Client: Which surface does this nanobody cover on its target, the small subunit of molybdopterin converting factor from Actinomycetes?

Target: MAEPGPVSGPRVVVVTLRYYAAARAAAGVDSEKVELPAPATVADALAVGVHRHGDVLERVLRRCSYLLGEVAVHTAATAVTDGDAIDVLPPFAGG

Starting nanobody: EVQLVESGGGVVQPGGSLRLSCVASRILLFLGPMAWYRQTPGNQRDWLATINTAGGTDYADSVKGRFTVSRDNAKNTVYLQMNSLRPEDTALYYCRDQVAPYWGQGTLVTVSS

Consultant: It covers the target's helical face from Ala43 to Glu58, a strand and loop around Pro37 and Pro39, and loops near Arg11 and Ala77. Numbering is sequential along each chain, not an antibody scheme. All structures and outcomes here are computed, with nothing measured in a lab.

Client: Is the effect of L29R on affinity positive, negative, or null?

Consultant: Positive, by prediction. In the binder's CDR1, Leu29 rests against target Glu58, whereas Arg29 forms a salt bridge with target Asp55. A positive charge probably suits this acidic patch better. This mutant becomes the incumbent, the best design so far and the base for further changes.

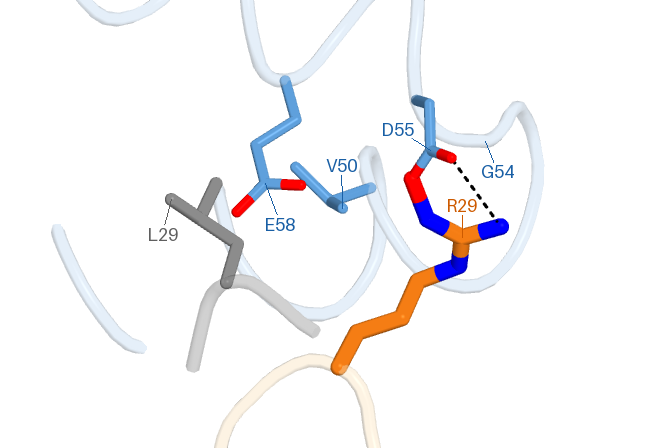
L29R near target Asp55 and Glu58, with the old binder overlaid on the new pose, the old side chain gray, the new orange and target residues blue. In every panel, a dashed line is a polar contact in that particular model; the text follows the consensus of the predictions, so the two can differ.

Client: Is the binder improved by F30M?

Consultant: It appears not; predicted binding is about the same. Phe30 in CDR1 touches target Ala47 and Val50, while methionine reaches only Ala47, so the ring seems dispensable. The incumbent stays.

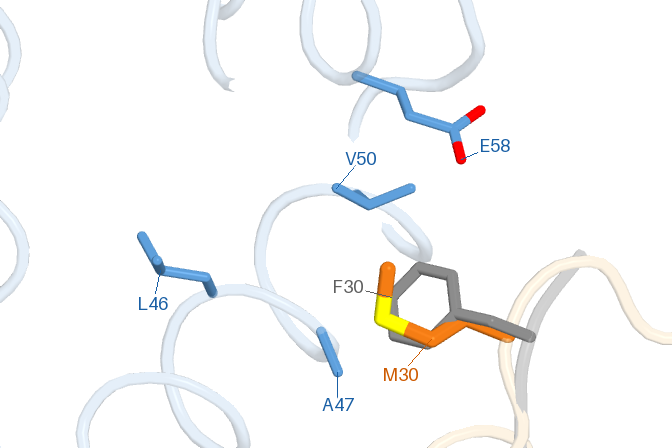
F30M beside target Ala47 and Val50.

Client: Any binding penalty from V99L?

Consultant: Yes, a predicted penalty. Either side chain at this CDR3 position meets target Ala47, Val48 and His51, but the mutant loses the salt bridge from binder Asp58 to target Arg11. Leucine's extra bulk may shift the binder.

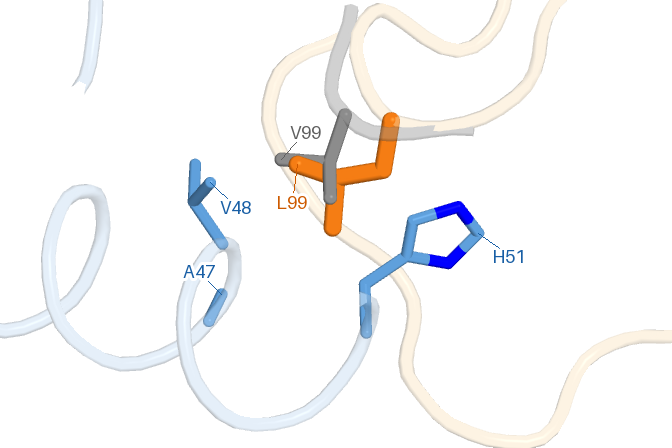
V99L against target Ala47, Val48 and His51.

Client: Is binding preserved, improved, or reduced following G56Y?

Consultant: Reduced, in the model. Glycine and tyrosine both merely graze target Pro39 from CDR2, so the contacts don't explain the loss.

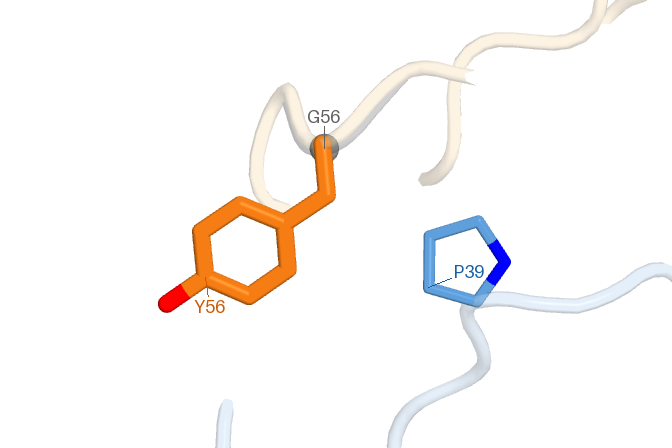
G56Y near target Pro39.

Client: Which way does N52D move affinity, if at all?

Consultant: Sharply down, as computed. Asn52 in CDR2 hydrogen-bonds to the backbone of target Pro39, and the mutant has no reliable placement. Aspartate cannot donate that bond and brings negative charge near target Asp44; either could matter.

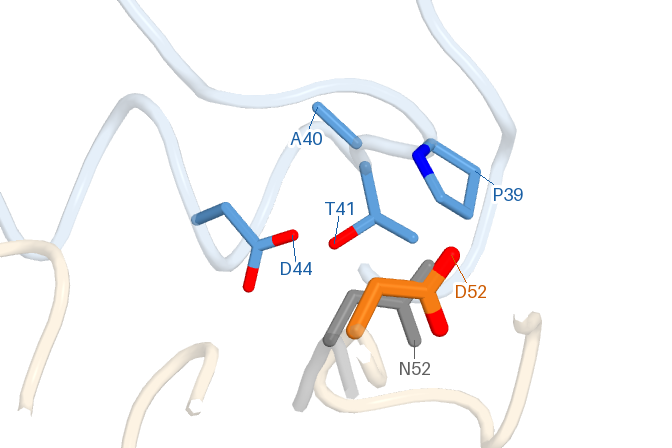
N52D with target Pro39 and Asp44.

Client: Does N52Y improve the binder?

Consultant: It appears not; predicted binding is far worse, again without a dependable pose. Tyrosine can donate a hydrogen bond, but is probably too large to reproduce asparagine's link to target Pro39.

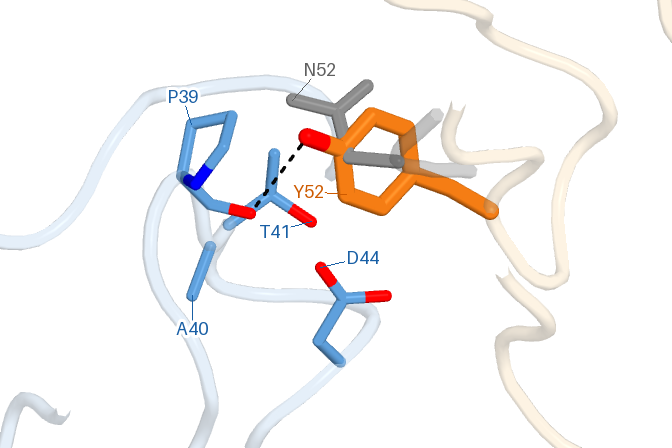
N52Y with target Pro39, Ala40 and Thr41.

Client: Does T57F cost any binding?

Consultant: No cost is predicted, and no bonus either. Both residues only brush target Pro39 from CDR2. Binder Phe30 gains contact with target Ala43, to no evident benefit, and the incumbent keeps Thr57.

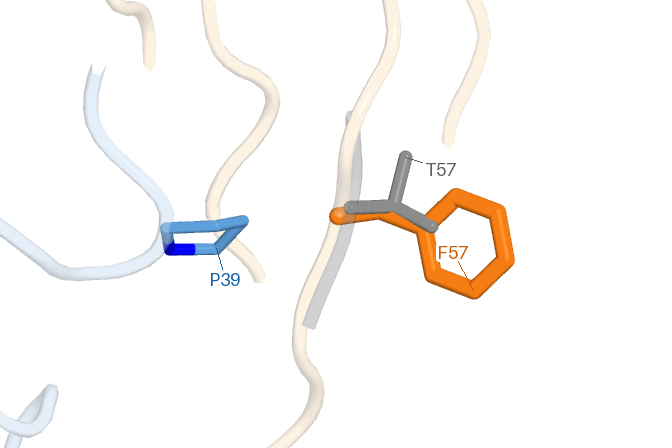
T57F near target Pro39.

Client: How does binding hold up after D58W?

Consultant: It is greatly reduced in the prediction. Asp58 in CDR2 pairs with target Arg11, while the tryptophan mutant cannot be placed with confidence. Lost charge, added bulk or both may be responsible.

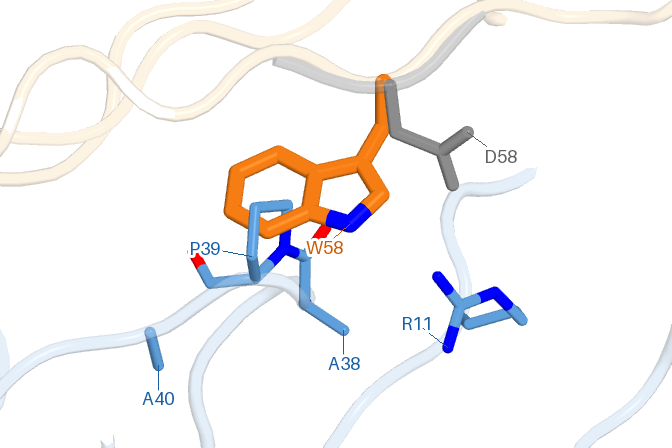
D58W overlaid on the earlier design's pose, near target Arg11 and Pro39.

Client: Is V99M positive, negative, or null for affinity?

Consultant: Negative, as modelled. Methionine keeps valine's contacts with target Ala47, Val48 and His51. As with leucine, this suggests that the helix prefers a compact side chain to a longer hydrophobic one.

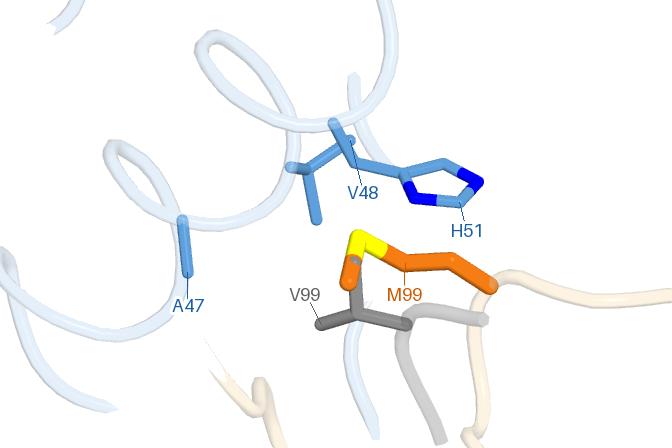
V99M against target Ala47, Val48 and His51.

Client: Is P33I an improvement?

Consultant: Apparently not; computed binding hardly moves. Pro33 in CDR1 lies against target Asp44, and isoleucine adds target Leu36, Pro37 and Ala40. Losses may offset that: binder Thr53's backbone bond to target Asp44 goes, as do binder Ala54's contact with target Ala77 and binder Val99's with target Ala47. Proline stays.

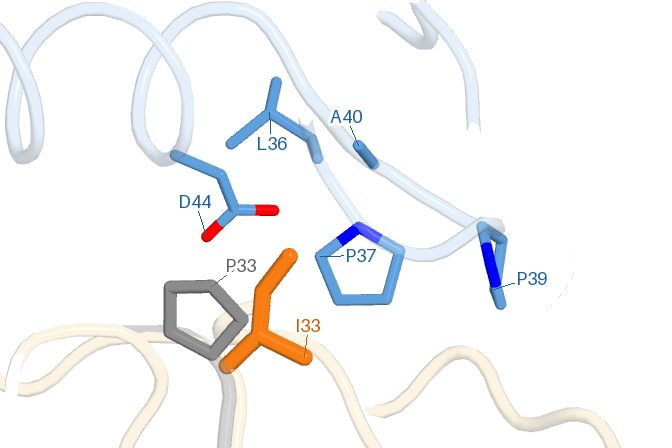
P33I among target Leu36, Pro37, Ala40 and Asp44.

Client: Any penalty from V99Q?

Consultant: Yes, a large predicted one. Glutamine keeps target Val48 and His51 and hydrogen-bonds to target Glu35's backbone, but leaves Ala47. Elsewhere, binder Thr53 settles against target Asp44, while binder Ala54 parts from target Ala77. The new bond probably cannot repay putting a longer, polar group on a largely hydrophobic patch.

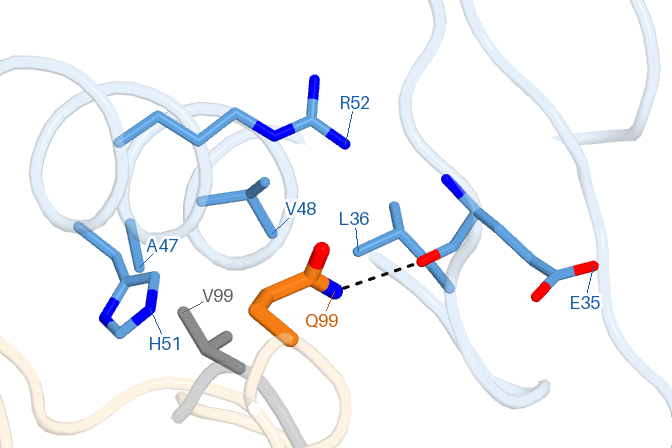
V99Q with target Glu35, Ala47, Val48 and His51.

Client: Does T53H preserve, improve, or reduce binding?

Consultant: It is predicted to preserve it. Thr53 in CDR2 hydrogen-bonds to target Asp44 through both backbone and side chain. Histidine keeps the backbone bond and leans on target Ala43 and Ala77, while binder Phe30 picks up target Leu46. The trade looks even, and the incumbent stands.

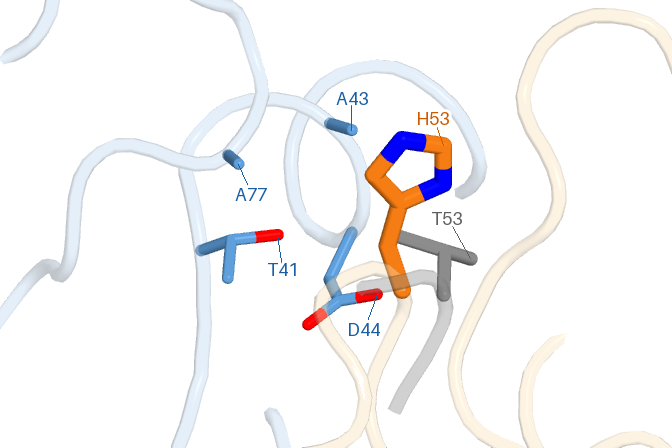
T53H beside target Ala43, Asp44 and Ala77.

Client: What is the effect of P33E on affinity?

Consultant: Strongly negative, by prediction, with no trustworthy pose. Proline sits against target Asp44, so glutamate there would plausibly be repelled.

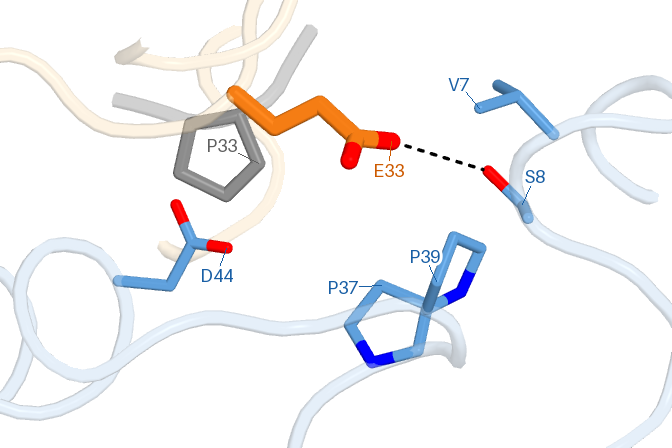
P33E near target Pro37 and Asp44.

Client: Is the binder improved by T53S?

Consultant: It appears so in the model. Serine keeps both of threonine's hydrogen bonds to target Asp44, so the contacts don't show why dropping the methyl group helps. This mutant is the new incumbent.

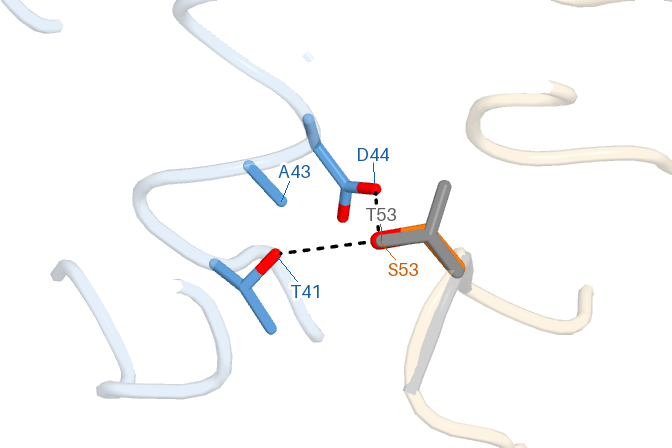
T53S beside target Thr41, Ala43 and Asp44.

Client: With Ser53 in place, any penalty from F30M?

Consultant: None; now it's a predicted bonus. Neither residue holds a steady target contact here, and binder Asp58 loses its bridge to target Arg11, leaving the gain unexplained. Met30 joins the incumbent. Its earlier neutral result suggests that a change's value can depend on the surrounding sequence.

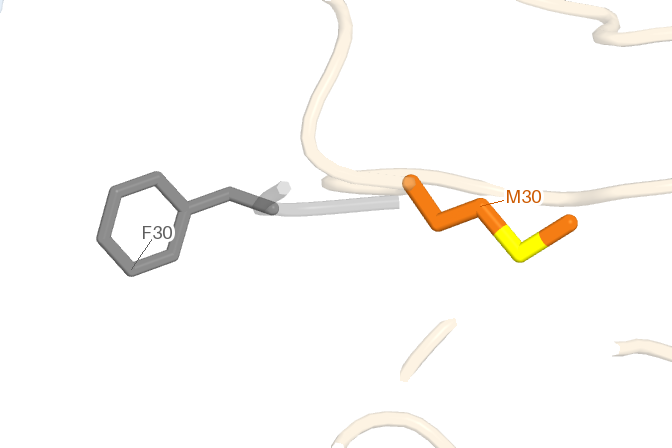
F30M with the old binder overlaid on the new pose and no target residue close enough to draw.

Client: Is binding preserved, improved, or reduced following P33R?

Consultant: Greatly reduced, as computed. Proline touches target Pro37 and Asp44, and the arginine mutant finds no convincing pose. With both charges failing and isoleucine tolerated, this spot seems to want a modest nonpolar residue despite the nearby acid.

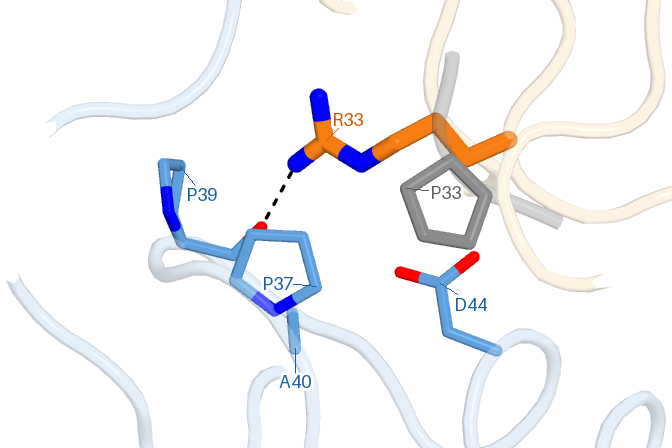
P33R near target Pro37 and Asp44.

Client: Is the effect of Q98M positive, negative, or null?

Consultant: Positive for predicted affinity. Both residues lie against target Pro37 from CDR3, and nonpolar methionine probably matches the proline ring better than an amide does. The incumbent takes this change.

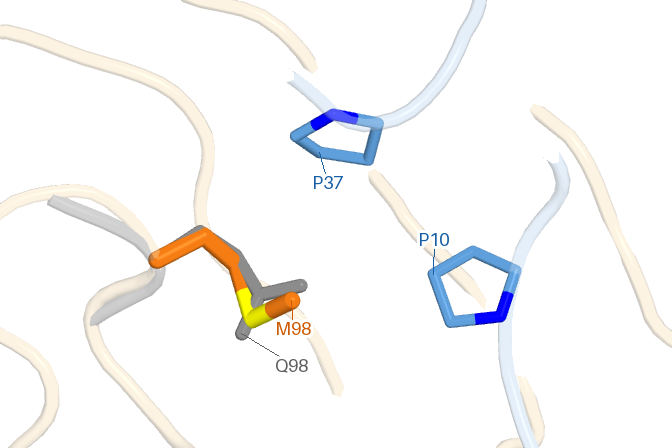
Q98M beside target Pro10 and Pro37.

Client: Which design is best overall?

Consultant: The one with L29R+F30M+T53S+Q98M, predicted to bind far better than the start.

Its sequence: EVQLVESGGGVVQPGGSLRLSCVASRILRMLGPMAWYRQTPGNQRDWLATINSAGGTDYADSVKGRFTVSRDNAKNTVYLQMNSLRPEDTALYYCRDMVAPYWGQGTLVTVSS

In its confidently modelled interface, binder Arg29 pairs with target Glu58, binder Ser53 hydrogen-bonds to target Thr41 and Asp44, and binder Asp58 again bridges to target Arg11.

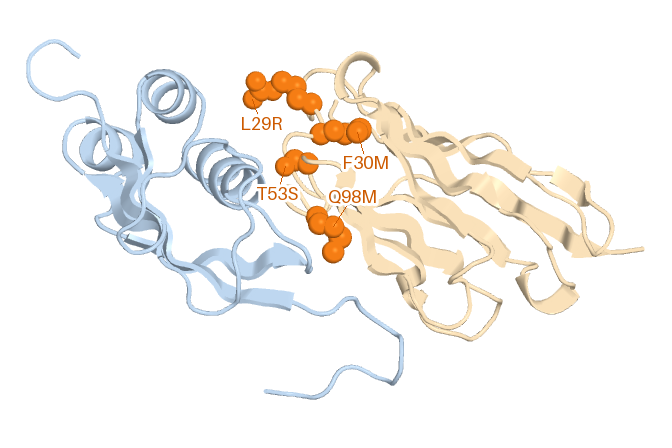
The whole final complex, with the target pale blue, the binder pale orange and side chains that differ from the start as orange spheres.

Client: So what does this target want from a binder?

Consultant: The predictions favor small polar side chains in CDR2: Asn52 for the backbone of target Pro39, Ser53 for target Thr41 and Asp44, and Asp58 facing target Arg11, although that bridge comes and goes. They favor Arg29 by the target's acidic Asp55 and Glu58, nonpolar Pro33 and Met98 around target Pro37, and compact Val99 on the helix. Met30 helps only once Ser53 is present. Binder Trp47, Thr50, Ala54 and Ala100 also make contact, but are untested.

They argue against charge at binder position 33, aspartate or tyrosine at 52, tyrosine at 56, tryptophan at 58, and longer side chains at 99, especially a polar one.